# Side-chain preferences at a helical site on a MerR-type protein

The only tryptophan in the target, a bacterial HTH merR-type domain-containing protein, lies at one end of a largely helical binding site. A 71-residue minibinder was placed against this site and edited in successive variants, each compared with the best design so far, termed the baseline. All structures and outcomes described here were computed, and none was measured.

Target sequence: MHEREHVKSRPVYVISVAAEITGLHPRTLRIYEERGLLTPVRRNRIRLYSDEDIERVRVIRQLIEAYRLNLAGVRLILEVHERLQVAHDGGDAVEWLIERILEGTRRE

Starting binder: SMSIEELKKMKKDLEEMIKEIIQKYIKKAKDDGEDEDDIEDFANNYRSALNIYLELLDALIEEKEKEEEKS

Here is the predicted structure of the unmutated complex.
């Protein structure tokens, strides 16, 4: 359990690899960081992304596509996700809601 | 799993969160001098996206209420 969580958060991908995995340009990943949507670890001034960071990028893209949100709107949605998790910690309905919202993009 | 009463509390919390977050966005955008028509359009879009959460939660509550009636 602990090792699996550490592996997901382990910073392993340089920006070029993270961009390739996500299908984005490296500039887009830097913009996400500048807008506070993503916080990659820095090691010797090099950005390193984790698997968790990759998943966060995928969520950002799904929100943009599903709801035609700009990055300000995505930030508001992500703030709601975080506040619900804090207020209702361990509640399975929070994860269900988030999954249903994100799954809506796949049906289209 | 969450009870009907816990889900209703979550819905109330979500309603308040949506109001707070949208008003915070509007205030910041106005203070930054953004165009009023753009602010309204963006706020409506963000509100519509967040209201889907409320619609899904209502559907979940209704399903749990139906299950308790059958039991």
């Amino acid at each position: 359990m602990h090792e699996r969580e550490h592996v997901k958060s382990r910073p392993v991908y340089v920006i070029s690899v993270a961009a390739e995995i996500t299908g984005l340009h490296p500039r887009t990943l830097r913009i996400y960081e500048e807008r506070g949507l993503l916080t990659p670890v820095r090691r010797n001034r090099i950005r390193l992304y984790s698997d968790e960071d990759i998943e966060r990028v995928r969520v950002i893209r799904q929100l943009i596509e599903a709801y035609r949100l700009n990055l300000a709107g995505v930030r508001l949605i992500l703030e709601v996700h975080e506040r619900l998790q804090v207020a209702h910690d361990g509640g399975d309905a929070v994860e269900w809601l988030i999954e249903r919202i994100l799954e809506g993009t796949r049906r289209e | 799993s969450m009870s009907i009463e816990e889900l209703k509390k979550m819905k109330k919390d979500l309603e308040e969160m949506i109001k707070e977050i949208i008003q915070k966005y509007i205030k910041k955008a106005k203070d930054d001098g953004e165009d009023e028509d753009d602010i309204e359009d963006f706020a409506n879009n963000y509100r519509s996206a967040l209201n889907i959460y409320l619609e899904l939660l209502d559907a979940l509550i209704e399903e749990k209420e139906k299950e308790e009636e059958k039991s």

Initially, the binder's first helix ran along target L76, V80, R83, L84 and H88, while its second reached from target Y67 and N70 across I77 and H81 to W96, L97 and I101.

## 1. L50Y and L57M

One would expect the L50Y/L57M variant to bind far more weakly than the baseline. Binder L50, on the second helix, had rested against target I77 and V80, while L57 only grazed target L97. The variant could not be placed reliably, so neither edit could be singled out.

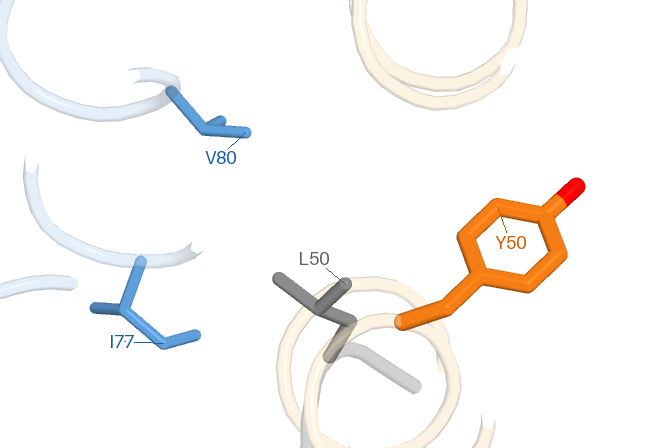
L50Y beside target I77 and V80, with the old side chain gray, the new one orange and target residues blue. Only one of the repeated predictions is pictured each time, with dashes for its possible hydrogen bonds; a bond that most other predictions lack is treated as absent in the text.

## 2. L56Y and L57F

Carrying L56Y and L57F, the binder was predicted to bind far worse. At binder position 56, tyrosine kept leucine's contacts with target W96 and L97 but lost I101, and F57 found no steady partner. Binder M2 also left target G91 and A93, suggesting that the added aromatic bulk disturbed the fit.

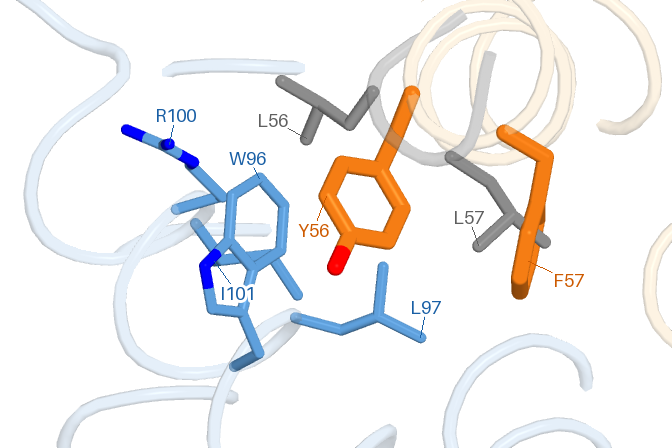
L56Y and L57F with target W96, L97, R100 and I101.

## 3. L7F

L7F was evaluated for its effect on binding, and the prediction was strongly unfavorable. Both side chains merely brushed target A93 from the first helix. Farther away, binder Y53 lost its hydrogen bond and packing with target H81. The larger ring may have shifted the helices, though its own contacts offered no explanation.

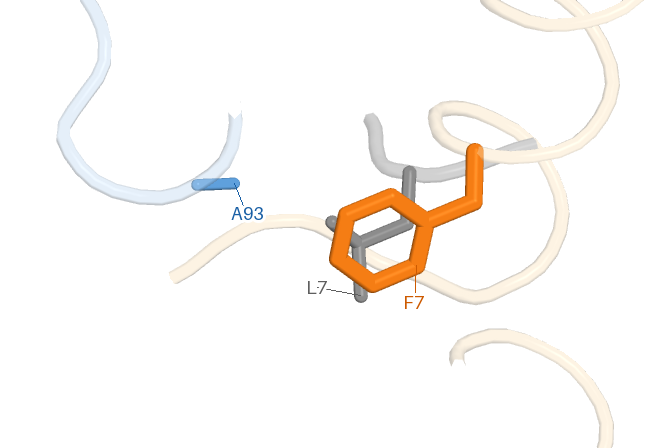
L7F near target A93.

## 4. I21L, L56T and L60E

Together, I21L, L56T and L60E were annotated as enhancing predicted affinity. Binder L21 preserved the contacts with target L76, E79 and V80. The smaller T56 exchanged target W96 for R100 while retaining L97 and I101, and E60 stayed against W96 and added a salt bridge to R100. Polar side chains plausibly suited this charged edge, although no edit was tested alone. All three entered the baseline.

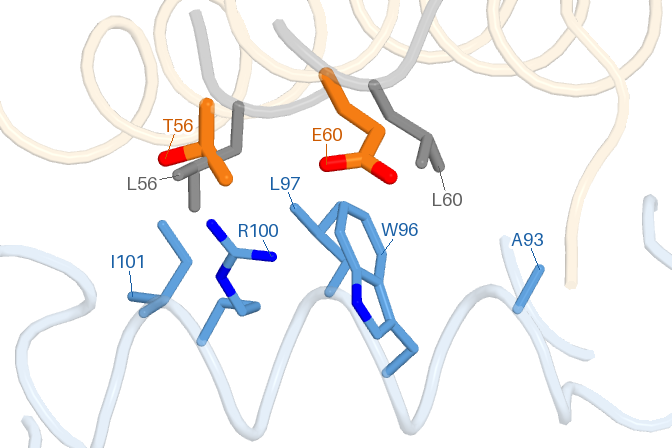
L56T and L60E with target A93, W96, L97, R100 and I101.

## 5. Y46I, L50F and K66A

The Y46I/L50F/K66A variant would be expected to bind more weakly than the new baseline. Binder Y46 had lain against target L69, N70 and G73, hydrogen-bonding to N70 and the G73 backbone. Isoleucine, with neither the reach nor the hydroxyl, touched only G73. Binder F50 still met target I77 and V80, and position 66 had no steady contact in either form. Losing the tyrosine was thus the likeliest cause.

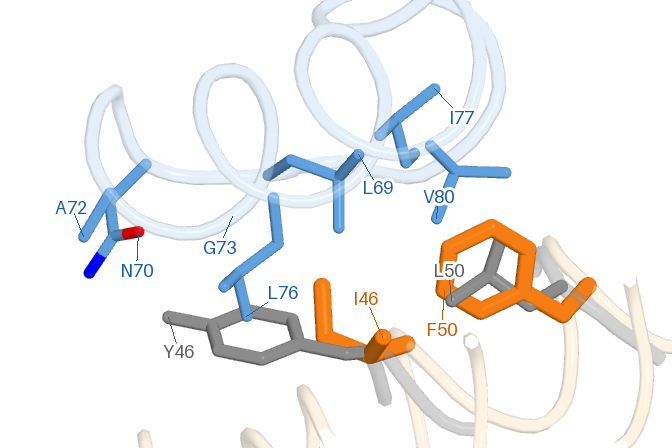
Y46I and L50F with target L69, N70, G73, I77 and V80.

## 6. M10V

With M10V, the binder was predicted to bind better. On the first helix, valine kept methionine's contacts with target H88 and V94 but gave up A93. Binder E6 now lay against A93 and hydrogen-bonded to its backbone, while binder M2 reached target D92. The shorter side chain perhaps let the binder's N-terminal end settle closer. M10V was carried forward.

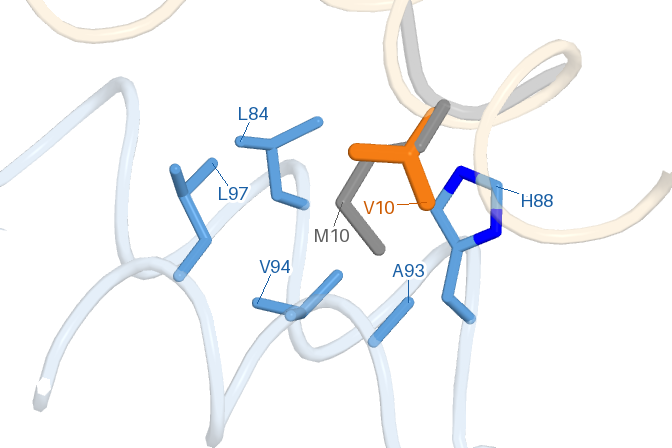
M10V among target L84, H88, A93, V94 and L97.

## 7. K9A and L50F

When K9A and L50F were evaluated together, the predicted effect was neutral. Binder A9 scarcely reached target H88, which lysine had contacted. F50 added target L76 to I77 and V80, but binder L21 lost L76 and V80, so the ring seemingly redistributed the packing without improving it. Neither edit was retained.

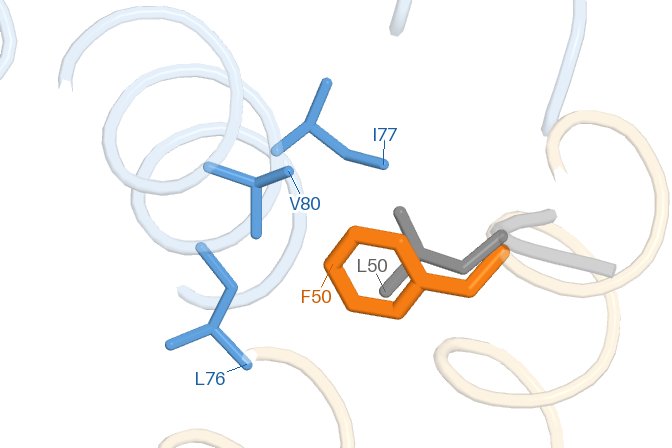
L50F against target L76, I77 and V80.

## 8. F42M

The computed annotation for F42M was affinity-neutral. Phenylalanine and methionine alike only skimmed target N70 from the second helix, consistent with a peripheral position. The baseline kept F42.

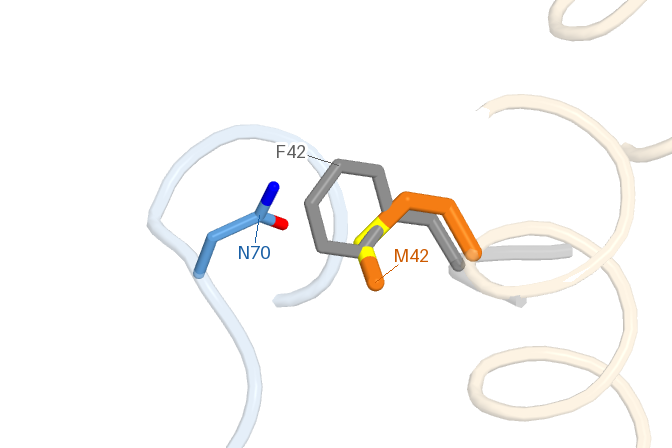
F42M near target N70.

## 9. E6N

One would expect the E6N variant to bind about as tightly as the baseline. Binder E6 had touched target G91 and A93 and hydrogen-bonded to the backbone of D92 and A93, whereas the shorter asparagine made no lasting contact. These bonds evidently contributed little, which weakened them as an explanation for the M10V result. E6 remained.

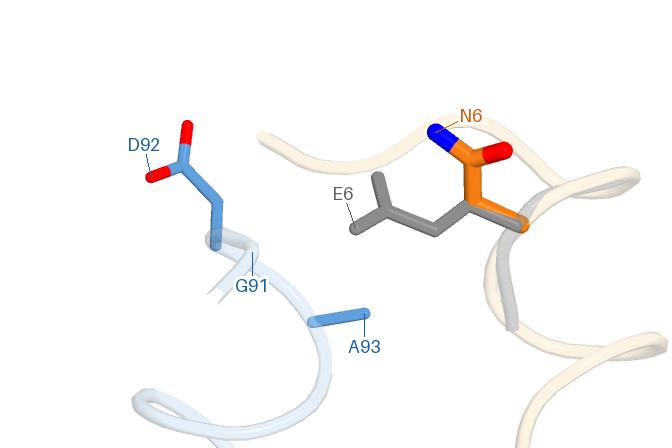
E6N beside target G91, D92 and A93.

## 10. M2F, Y53F and E60L

Carrying M2F, Y53F and E60L, the binder was modelled as binding far worse. In the N-terminal loop, F2 preserved methionine's contacts with target D92, A93 and W96. Binder F53, lacking a hydroxyl, lost the hydrogen bond to target H81 and the packing with H81 and L97, touching I77 and I101 instead. Binder L60 exchanged target W96 for L97, R100 and I101. The missing H81 bond was a plausible cause, but was not isolated.

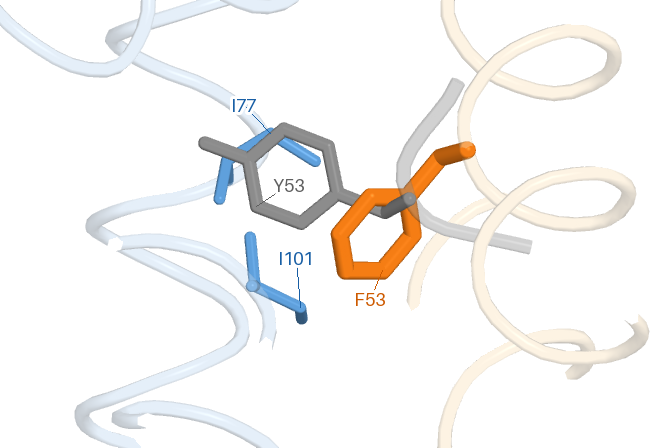
Y53F with target I77 and I101, the old binder laid onto the new pose.

## 11. M2I, E6R and Y53E

The combination of M2I, E6R and Y53E received a strongly unfavorable binding prediction. No dependable placement emerged, so new contacts could not be assigned. Replacing binder Y53 with glutamate would remove a ring from target H81, L97 and I101 and put a charge in mostly nonpolar surroundings, though the other edits may also have contributed.

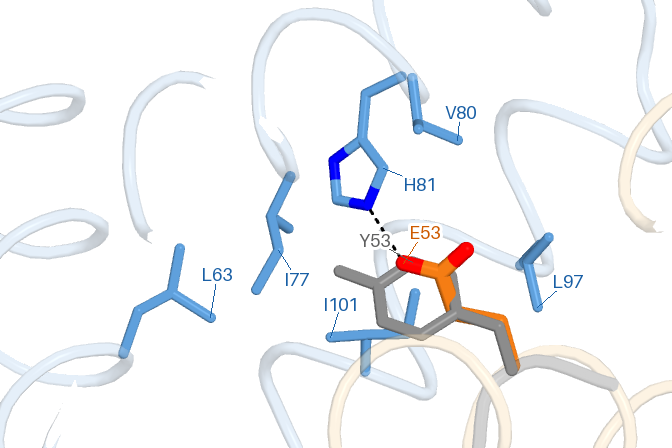
Y53E with target I77, V80, H81, L97 and I101.

## 12. V10Q, L21D and I52K

V10Q, L21D and I52K were jointly annotated as greatly reducing predicted affinity. Binder V10 had contacted target H88 and V94, L21 had met L76, E79 and V80, and I52 had leaned on Y67. The variant's position on the target was uncertain. Making these nonpolar side chains polar or charged probably undermined packing, and D21 might also have repelled target E79.

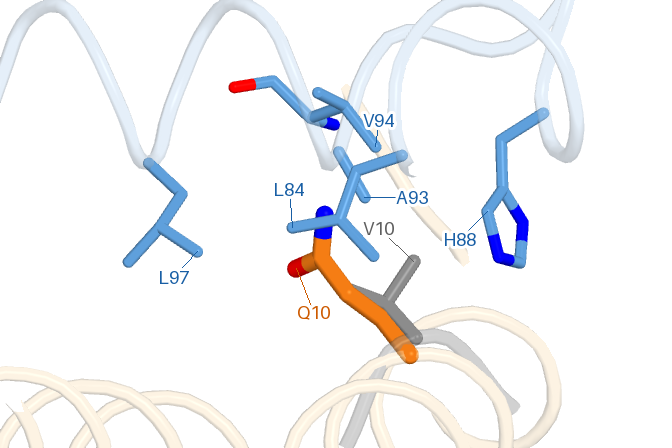
V10Q with target L84, H88 and V94, the variant laid onto the earlier design's pose.

## 13. N45Q and A49V

The N45Q/A49V variant would be expected to bind more tightly. On the second helix, the longer Q45 kept asparagine's hydrogen bond to the target Y67 backbone, added one to the R68 backbone and touched L69. Binder V49 retained Y67 and also reached target I77. Each modest enlargement appeared to close a gap, though their contributions were not separated. Both joined the baseline.

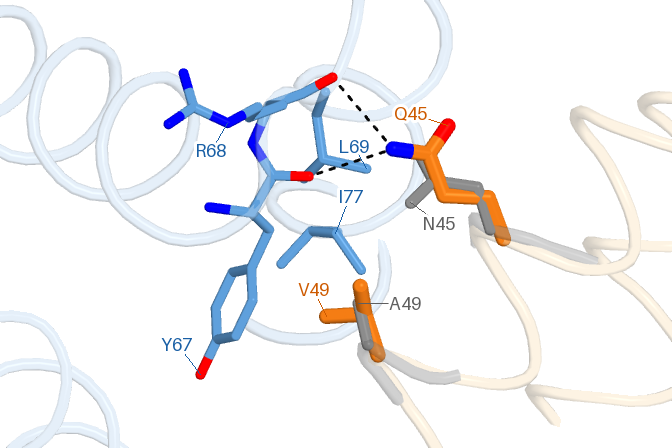
N45Q and A49V with target Y67, R68, L69 and I77.

## 14. L50D

With L50D alone, the binder was predicted to bind far worse. Aspartate abandoned leucine's contacts with target I77 and V80, and binder V10 lost target H88 and V94. A short, charged side chain presumably could not cover this hydrophobic patch, where phenylalanine had been tolerated.

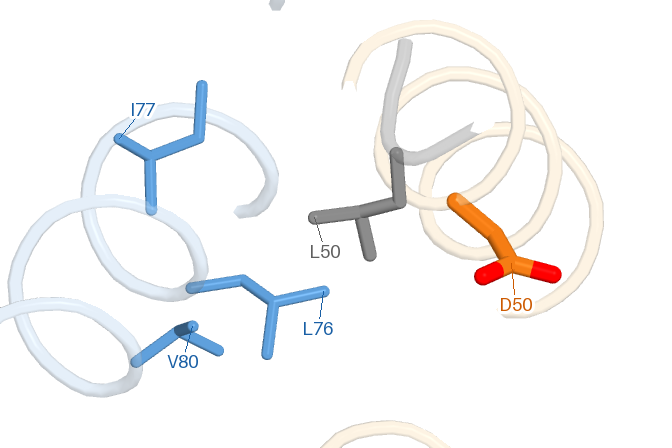
L50D near target L76, I77 and V80.

## 15. K9E

K9E was evaluated against the baseline, and the computed effect on binding was neutral. Glutamate made only glancing contact with target H88, where lysine had rested. As with the earlier alanine, this implied that the charge at binder position 9 mattered little. K9 was kept.

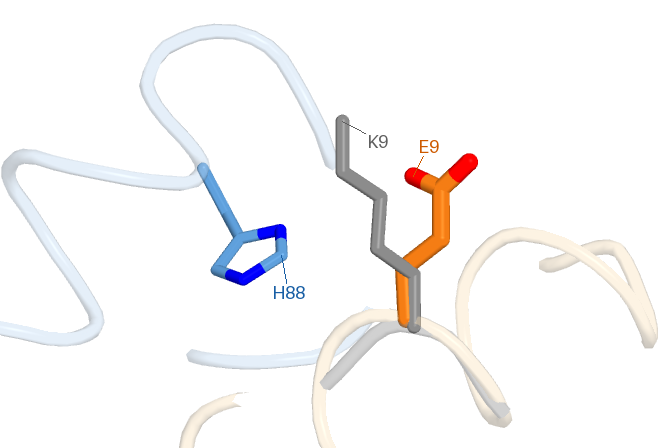
K9E beside target H88.

## 16. M2E, L14M and L50K

The annotation for M2E, L14M and L50K together was a large loss of predicted affinity. Binder E2 kept target D92 and A93 but lost W96, and M14 met target L84 as leucine had. K50 disengaged from target I77 and V80, while binder Q45 lost its hydrogen bonds to the target backbone. The parallel with L50D suggested that neither charge suited position 50, although lysine was not tested alone.

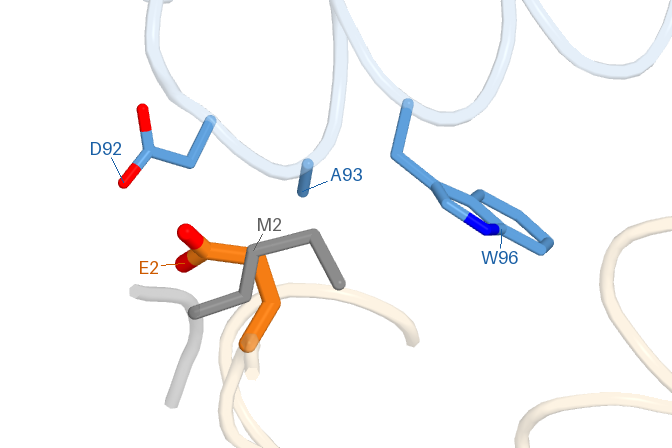
M2E with target D92, A93 and W96.

## The final design and the target's preferences

The best design was variant 13, which carried M10V, I21L, N45Q, A49V, L56T and L60E. Its interface was modelled with confidence, and it was predicted to bind far better than the starting binder.

Final binder: SMSIEELKKVKKDLEEMIKELIQKYIKKAKDDGEDEDDIEDFANQYRSVLNIYLETLDAEIEEKEKEEEKS

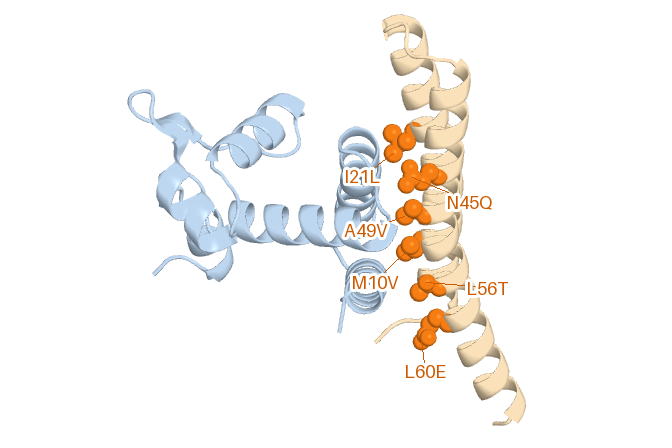
The final complex, with the target pale blue, the binder pale orange and side chains that differ from the start as orange spheres.

The predictions favored a nonpolar core, with leucine at binder position 50 against target I77 and V80, and leucine at 21 beside target L76 and V80. Tyrosines at binder positions 46 and 53 combined packing with hydrogen bonds to target N70 and H81, respectively, although neither was replaced alone. Binder D13, L14, M17 and E20 held target H88, L84 and R83 in both the first and final designs, but their individual importance was untested.

Around this core, the predictions favored compact valines at binder positions 10 and 49, and glutamine at 45 to reach the target backbone. Threonine at 56 and glutamate at 60 suited the edge near target W96 and R100, though the E60 salt bridge did not persist. Binder positions 6, 9 and 42 tolerated the substitutions tried. The predictions argued against charge at position 50 and phenylalanine at 7 and, less directly, against aromatic bulk at 56 and 57, polar replacements at 10, 21 and 52, and removal of either tyrosine.